Side-chain replacements in an antibody Fv designed against an HTH arsR-type domain-containing protein

The target was an HTH arsR-type domain-containing protein: MLASNIFFPELLAHTGQAASLLKAISNEHRLMILCTLQSGELSVGALNKSVSLSQSALSQHLAVLRKDNLVATRRDSQTIYYTIADERVLVLMQTLQTMFSQPEEKREMELS

The starting Fv, numbered sequentially along each chain, was: VH: EVQLVQSGAEVKKPGASVKVSCKASGYNFKFQNIHWVRQAPGQGLEWIGGILAIADLEVYRRKFQGRVTMTADTSTSTVYMELSSLRSEDTAVYYCARANVFGALDVWGQGTLVTVSS VL: DVQVTQSPSSLSASVGDRVTITCRSSQSVRRLPFRGSLSWYLHKPGKAPQLLIYEVSNRASGVPDRFSGSGSGTDFTLTISSLQPEDFATYYCMQYSSHTATFGQGTKVEIK

Predicted structure:
């Protein structure tokens, strides 16, 4: 066991928040929703056009993201808009984009 | 490495259209916005619009609404910008650029000179 | 649409000088949740623009630490703490807000 496996005091104070964040984004559909929102706020209707989900499934995934304050809402008349509300989401998305930036063909060649 | 490679220079007459290509490599093309920016001679940078291929989401600056169309071909990792009803003031170097998740343009194409002359 | 105004339009300075360029947006650049973003670019004749600063104050990869950004609300500043010969260029700020972007008119920095 390496000393790096010991939590630093700062992380130990936030392990619950860190776990909640990771749990909330550890879903293919929720990652796609967040990716779609990287450009700015979108209505539920616009999000539904971009993701292959039923309206009820989309609503359930948005509720998960909303519960942890990873997205926020704004109402304009009868339209509800969603946007990313947590800077840590943007940092994680950039990290994931960097990690998976290589084309699939090149990545497979490197692994073999 | 991440690269954006644009099509070559074009000379057009007023009233024609031009279609500039931007081929992306080195990253997962469809998950990041591509923006188009131009610089006319003696002028500053001007944002034209952007596209997020995975979302089929295109947004254009109001000035260009109705004259510009941006499309993506995910099979070739290529974005296109088409500008119609060309005028002499559309003479410019046109750039494509990738946005990071914060909306900043972190990778730029080499630029494409479009000349509109009678 | 958002208006972005840079000041000054041009300046002359000597190597080693501190240079300050300001950017004013007609719309507040907000942090999350309904975010805007402000970034700074360097542009030399015959070359593509280069990202210097994103999210007001974060240096892009490979950008020297003599470049710094600051500001909030509608007023933002790019500072070059000790001007170098390679810093001769035109500098642009760009505001990104809800899917759209607007550049300032640019500031030409000339080395004496």
């Amino acid at each position: 066991m390496l000393a790096s496996n010991i939590f630093f005091p700062e992380l130990l104070a936030h392990t619950g928040q860190a776990a909640s964040l990771l749990k909330a984004i550890s879903n293919e559909h929720r990652l796609m929703i967040l990716c779609t929102l990287q450009s700015g706020e979108l209505s539920v209707g616009a999000l539904n056009k971009s993701v292959s989900l039923s309206q009820s499934a989309l609503s359930q995934h948005l509720a998960v993201l909303r519960k942890d304050n990873l997205v926020a809402t704004r109402r304009d008349s009868q339209t509800i808009y969603y946007t990313i509300a947590d800077e840590r989401v943007l940092v994680l998305m950039q990290t994931l984009q960097t990690m998976f930036s290589q084309p699939e063909e090149k990545r497979e060649m490197e692994l073999s | 490495e991440v690269q954006l490679v644009q099509s070559g220079a074009e000379v057009k007459k007023p009233g024609a259209s031009v279609k500039v290509s931007c081929k992306a490599s080195g990253y997962n093309f469809k998950f990041q916005n591509i923006h188009w920016v131009r610089q006319a001679p003696g002028q500053g940078l001007e944002w034209i619009g952007g596209i997020l291929a995975i979302a089929d989401l295109e947004v254009y600056r109001r000035k260009f609404q109705g004259r510009v169309t941006m499309t993506a071909d995910t099979s070739t990792s290529t974005v296109y910008m088409e500008l119609s009803s060309l005028r002499s003031e559309d003479t410019a170097v046109y750039y494509c650029a990738r946005a990071n998740v914060f909306g900043a343009l972190d990778v730029w194409g080499q630029g494409t000179l479009v000349t509109v002359s009678s | 649409d958002v208006q972005v105004t840079q000041s000054p339009s041009s300046l002359s300075a000597s190597v080693g000088d501190r240079v300050t360029i300001t950017c004013r947006s007609s719309q507040s650049v907000r942090r999350l949740p309904f975010r805007g973003s402000l970034s700074w670019y360097l542009h030399k004749p015959g070359k593509a623009p280069q990202l210097l600063i994103y999210e007001v104050s974060n240096r892009a990869s490979g950008v020297p630490d003599r470049f710094s950004g600051s500001g909030s609300g509608t007023d933002f500043t790019l500072t070059i703490s000790s001007l170098q010969p390679e810093d001769f260029a035109t500098y642009y700020c760009m505001q990104y807000s809800s899917h759209t972007a607007t550049f300032g008119q640019g500031t030409k920095v000339e080395i004496k």

All structures and effects on binding were computed, not measured.

The first mutant changed heavy-chain Gln32 to Tyr and Leu57 to Asp, at positions touching target Gln97 and Leu42 respectively. It was predicted to bind worse than the starting design, which remained the incumbent. Tyr32 hydrogen-bonded to target Gln97 and Asp57 stayed against Leu42, but the Fv shifted, losing hydrogen bonds to target Ser50 and Ser101, which may have outweighed the gain.

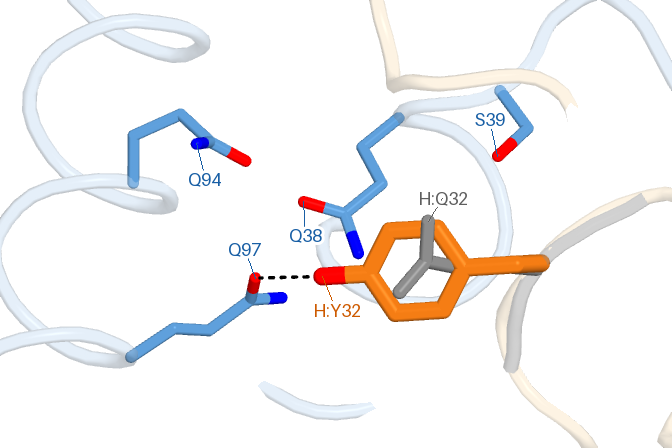
Heavy-chain Gln32 to Tyr near target Gln94 and Gln97, with the old binder overlaid on the new pose (old side chain gray, new orange, target residues blue). The close-ups each come from a single predicted structure, whose polar contacts are dashed; the description keeps to bonds found in a majority of the models.

Heavy-chain Ala99 to Gly altered a CDR-H3 residue with no persistent target contact. The replacement was predicted to be severely damaging. No reliable complex emerged, possibly because glycine loosened the loop.

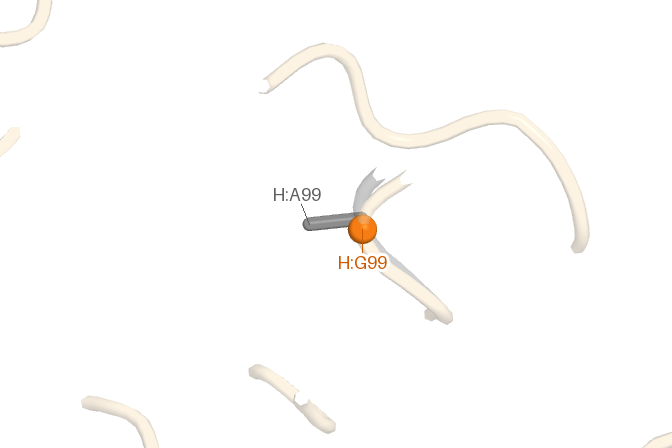
Heavy-chain Ala99 to Gly, with the mutant overlaid on the earlier pose.

Heavy-chain Gln32 to Tyr was next made alone, removing the glutamine that lay against target Gln97. This mutant was predicted to bind worse. It could not be placed with confidence, suggesting that the ring fitted the starting interface poorly.

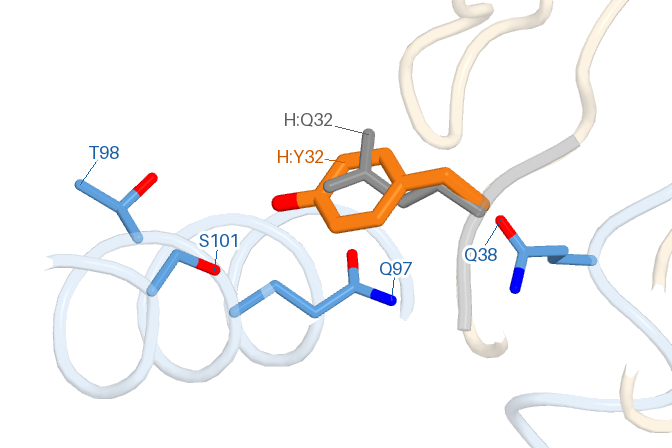
Heavy-chain Gln32 to Tyr near target Gln38, Gln97 and Ser101.

The next mutant combined heavy-chain Asn33 to Arg, Leu57 to Asp and Phe102 to Tyr. Asn33 had hydrogen-bonded to target Ser39, Leu57 had touched target Leu42, and Phe102 had covered target Leu90 and Gln94. Predicted to bind better, it became the incumbent. In a shifted pose, Asp57 met target Leu42 and Ala46, Arg33 only grazed the surface, and Tyr102 made no lasting contact. Heavy-chain Leu52 now reached target Ser39 and Leu42, and Ile54 reached target Ser50. Closer CDR-H2 packing may explain the gain, although no single replacement could be credited.

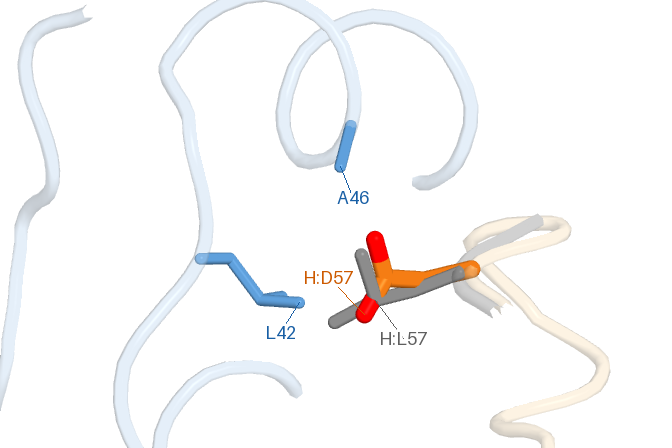
Heavy-chain Leu57 to Asp beside target Leu42 and Ala46, with the old binder overlaid on the new pose.

Heavy-chain Ile54 to Val and Asp57 to Ser shortened one residue touching target Ser50 and another touching target Leu42 and Ala46. The pair was predicted to be damaging. Valine kept its contact, but serine scarcely reached Leu42, so lost packing at position 57 was a plausible cause.

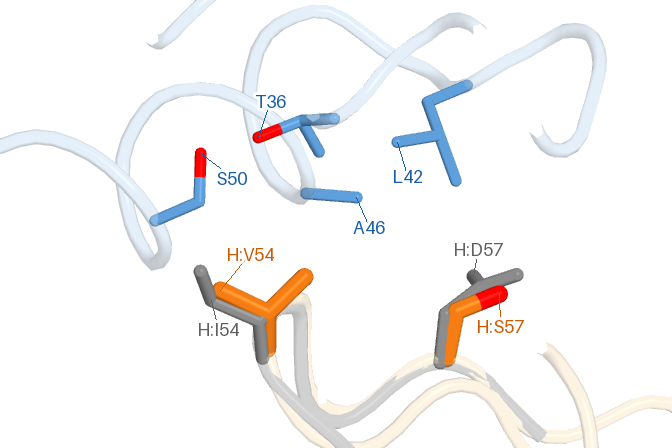
Heavy-chain Ile54 to Val and Asp57 to Ser near target Leu42, Ala46 and Ser50.

Light-chain Pro33 to Ile, Phe34 to Ile and Tyr96 to His followed. Pro33 had touched target Ala72 and Ala85, with a backbone hydrogen bond to Thr83. Phe34 had spanned target Glu41, Ala72, Thr73, Arg74 and Thr83, while Tyr96 had brushed target Ser39. The mutant was predicted to bind far worse. It had no dependable placement, perhaps because branched side chains could not reproduce the fit of the proline and phenylalanine rings against the target's strands.

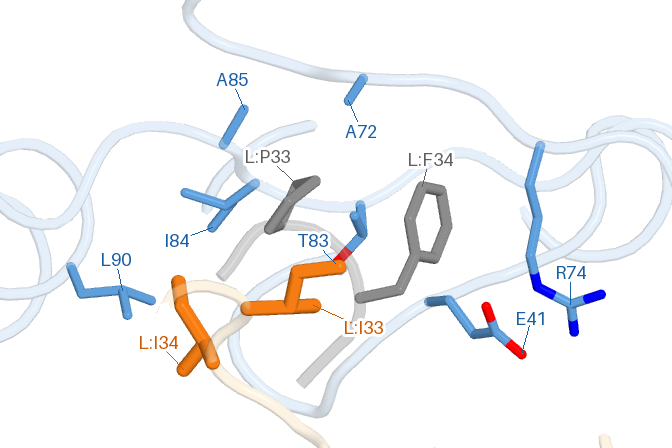
Light-chain Pro33 to Ile and Phe34 to Ile near target Ala72, Arg74 and Thr83, overlaid on the earlier pose.

Heavy-chain Gln32 to Tyr was then tried on the incumbent, whose glutamine no longer made a stable contact. The replacement was predicted to be advantageous and was carried forward. Tyr32 hydrogen-bonded to target Gln94, and the heavy-chain Phe31 backbone to target Ser39. The earlier shift in pose had probably made room for a ring that the starting design accommodated poorly.

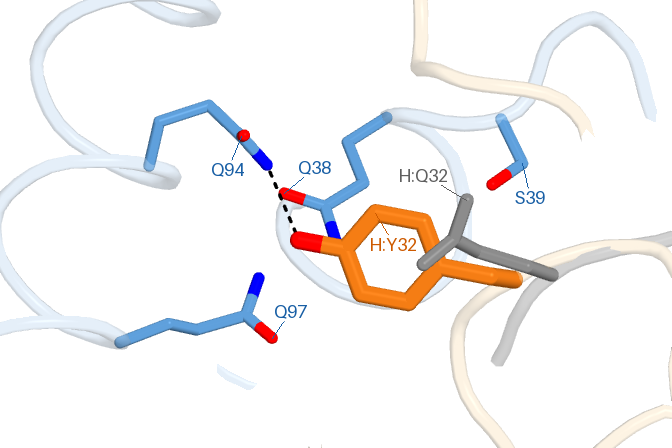
Heavy-chain Gln32 to Tyr near target Ser39, Gln94 and Gln97.

Heavy-chain Lys30 to Leu removed a charge that did not steadily engage the target. It was predicted to be tolerated, with little change, and was not retained. Leucine was equally disengaged, which probably accounted for the indifference.

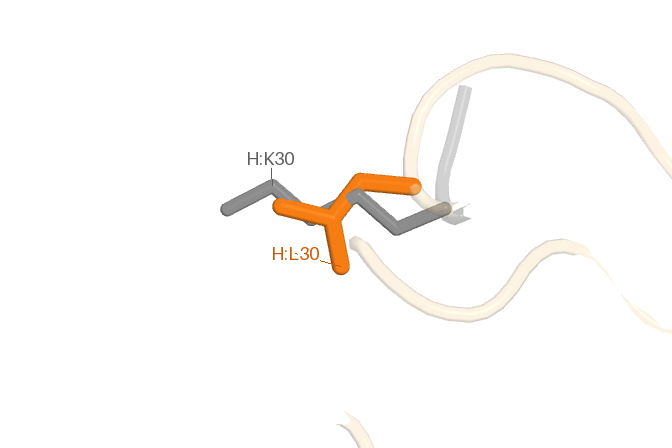
Heavy-chain Lys30 to Leu, with no target residue near enough to draw.

Heavy-chain Phe31 to Thr was combined with light-chain Phe34 to Asn and His99 to Gln. Phe31 had rested on target Met32, Cys35 and Thr36, Phe34 on the strands, and His99 on target Gly40 and Glu41. Together they were predicted to be highly damaging. Gln99 preserved a hydrogen bond to the target Glu41 backbone, but Thr31 and Asn34 both disengaged and the pose moved. A new salt bridge from heavy-chain Asp56 to target Lys49 apparently could not make up for the missing aromatic surfaces.

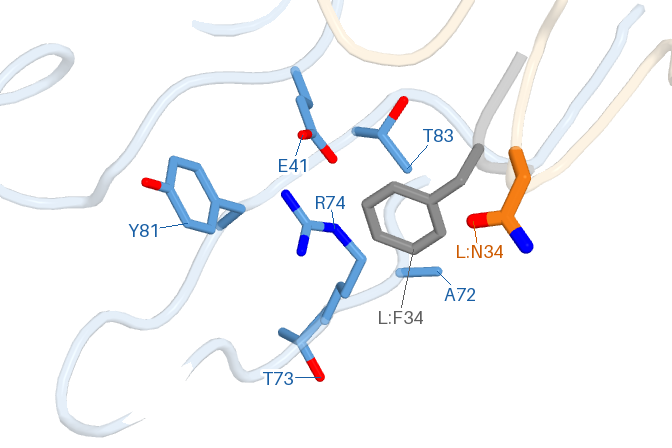
Light-chain Phe34 to Asn near target Glu41, Ala72, Arg74 and Thr83.

Light-chain Gly36 to Thr and Ser37 to Thr altered CDR-L1 residues that lacked stable target contacts. This mutant was predicted to bind better and replaced the incumbent. Neither threonine engaged the target, but light-chain Arg35 formed a salt bridge with target Glu87, light-chain Ser98 hydrogen-bonded to target Glu41, and heavy-chain Tyr32 to target Gln97, while some backbone hydrogen bonds disappeared. The β-branched residues may have acted indirectly, by restricting the loop's shape.

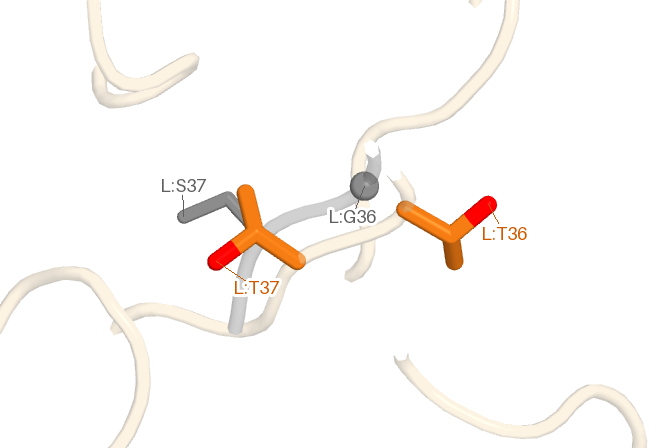
Light-chain Gly36 to Thr and Ser37 to Thr, with no target residue near enough to draw.

Light-chain Leu32 to Tyr and Pro33 to Ile came next. The leucine had contacted target Ala85, Glu87 and Leu90, and the proline target Ala72 and Ala85. Worse binding was predicted. Ile33 kept the proline's contacts, but the tyrosine found no steady partner and the salt bridge to target Glu87 broke, suggesting that the ring was too bulky or the loop had changed shape.

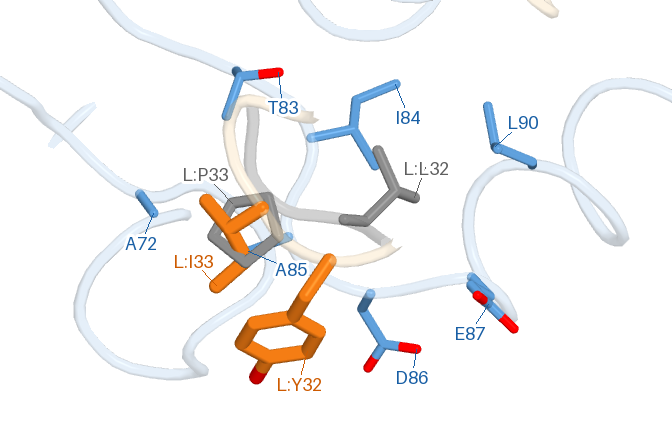
Light-chain Leu32 to Tyr and Pro33 to Ile near target Ala72, Ala85, Glu87 and Leu90.

Heavy-chain Phe31 to Leu and Ile54 to Asn were joined by light-chain Phe34 to Arg. Phe31 had touched target Met32, Cys35 and Thr36, Ile54 target Ser50, and Phe34 the target's strands, now including Tyr81. The combination was predicted to bind much worse. In an altered pose, Leu31 retained only target Cys35, Asn54 hydrogen-bonded to the target Ser50 backbone, and Arg34 held no contact. Loss of aromatic packing was again the likely cause, perhaps compounded by repulsion from target Arg74.

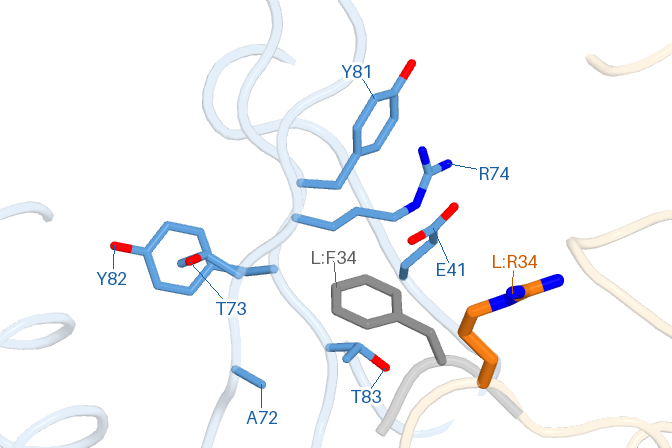
Light-chain Phe34 to Arg near target Glu41, Arg74 and Tyr81.

Another mutant carried heavy-chain Arg33 to His and Ala99 to Gly with light-chain Val56 to Ile. Of the old residues, only Arg33 had made contact, lightly, with target Ser39, Glu41 and Leu42. The set was predicted to be damaging. His33 hydrogen-bonded to target Ser39, but heavy-chain Phe31 left target Thr36 and the Glu87 salt bridge was lost. Glycine may again have loosened CDR-H3, though its effect was not isolated here.

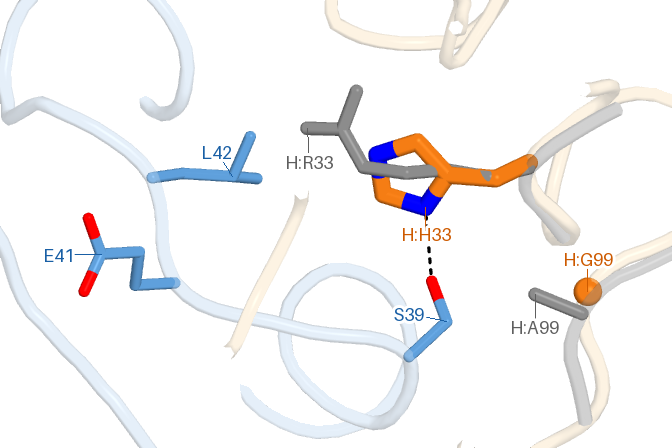
Heavy-chain Arg33 to His and Ala99 to Gly, with target Ser39, Glu41 and Leu42.

Light-chain Phe34 to Leu, made alone, exchanged the ring covering target Glu41 and the adjacent strands for a smaller hydrophobic group. Far worse binding was predicted. Leucine merely skimmed Glu41, light-chain Pro33 lost target Ala72, and the Glu87 salt bridge broke. Hydrophobicity alone seemed insufficient where a broad, flat ring had lain.

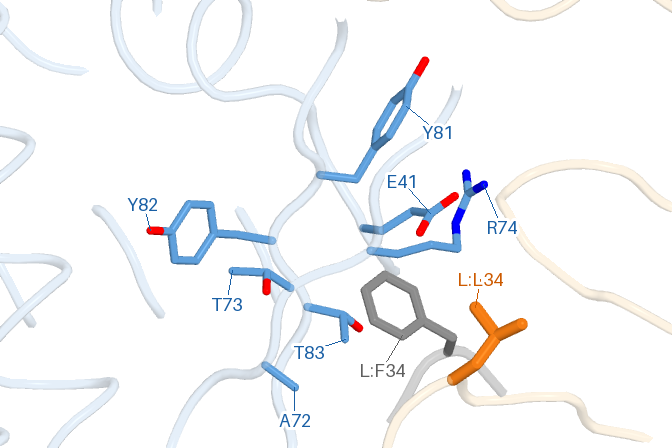
Light-chain Phe34 to Leu near target Glu41, Ala72 and Arg74.

Light-chain Phe34 to Gly removed the same strand-covering side chain entirely. It was predicted to bind worse than the incumbent, though the loss was smaller than with leucine. Glycine only brushed target Thr83 and the salt bridge was again lost, but light-chain His99 gained a hydrogen bond to the target Ser39 backbone. Having no side chain may have disturbed the loop less than having an ill-fitting one, although the contacts did not settle this.

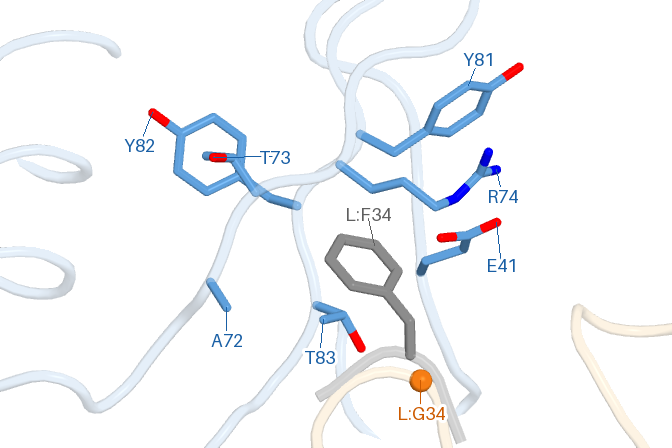
Light-chain Phe34 to Gly near target Arg74, Tyr81 and Thr83.

Heavy-chain Ile54 to Leu was combined with light-chain Pro33 to Ala and Ser98 to Phe. Ile54 had touched target Ser50, Pro33 had touched target Ala72 and Ala85, and Ser98 had hydrogen-bonded to target Glu41. These replacements were predicted to be damaging. Leu54 additionally reached target Met32 and Thr36, and Phe98 lay against target Glu41 and Arg74, but Ala33 kept only target Ala85. The added packing apparently did not repay that loss or the missing hydrogen bonds to target Glu41 and Gln97.

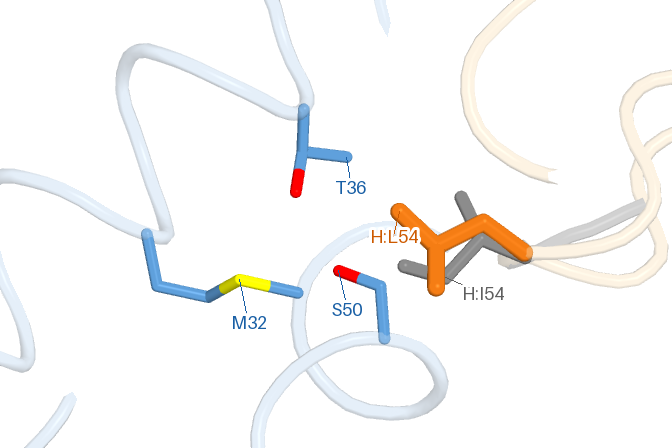
Heavy-chain Ile54 to Leu near target Met32, Thr36 and Ser50.

The best design overall carried heavy-chain Gln32 to Tyr, Asn33 to Arg, Leu57 to Asp and Phe102 to Tyr, with light-chain Gly36 to Thr and Ser37 to Thr. It was predicted to bind far better than the starting design, and its interface was modelled with moderate confidence.

Its sequence was: VH: EVQLVQSGAEVKKPGASVKVSCKASGYNFKFYRIHWVRQAPGQGLEWIGGILAIADDEVYRRKFQGRVTMTADTSTSTVYMELSSLRSEDTAVYYCARANVYGALDVWGQGTLVTVSS VL: DVQVTQSPSSLSASVGDRVTITCRSSQSVRRLPFRTTLSWYLHKPGKAPQLLIYEVSNRASGVPDRFSGSGSGTDFTLTISSLQPEDFATYYCMQYSSHTATFGQGTKVEIK

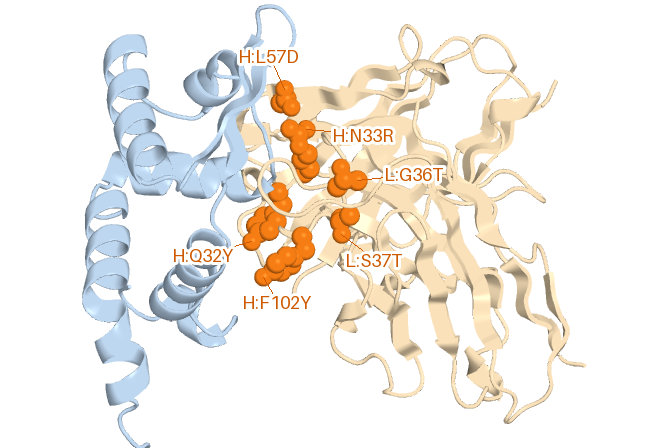
The final complex, with the target pale blue, the binder pale orange and side chains differing from the start as orange spheres.

The predictions most clearly favored phenylalanine at light-chain position 34, spread over target Glu41 and the strands around Ala72, Arg74 and Thr83. Beside it they favored compact nonpolar residues, light-chain Leu32 and Pro33, against target Ala85, and a positive light-chain Arg35 opposite target Glu87, followed by the paired threonines. Polar light-chain Ser98 and His99 supplied hydrogen bonds to target Glu41. The favored heavy chain placed aromatic Phe31 on target Met32, Cys35 and Thr36, and packed Leu52, Ile54, Ala55 and Asp57 around target Leu42, Ala46 and Ser50, although this evidence came from combined replacements. Heavy-chain Tyr32, hydrogen-bonding to target Gln94 or Gln97, was favored only after the pose had shifted. The predictions disfavored replacing light-chain Phe34, even conservatively, introducing glycine at heavy-chain position 99, and combinations that shrank heavy-chain Phe31 or traded hydrogen bonds for bulk.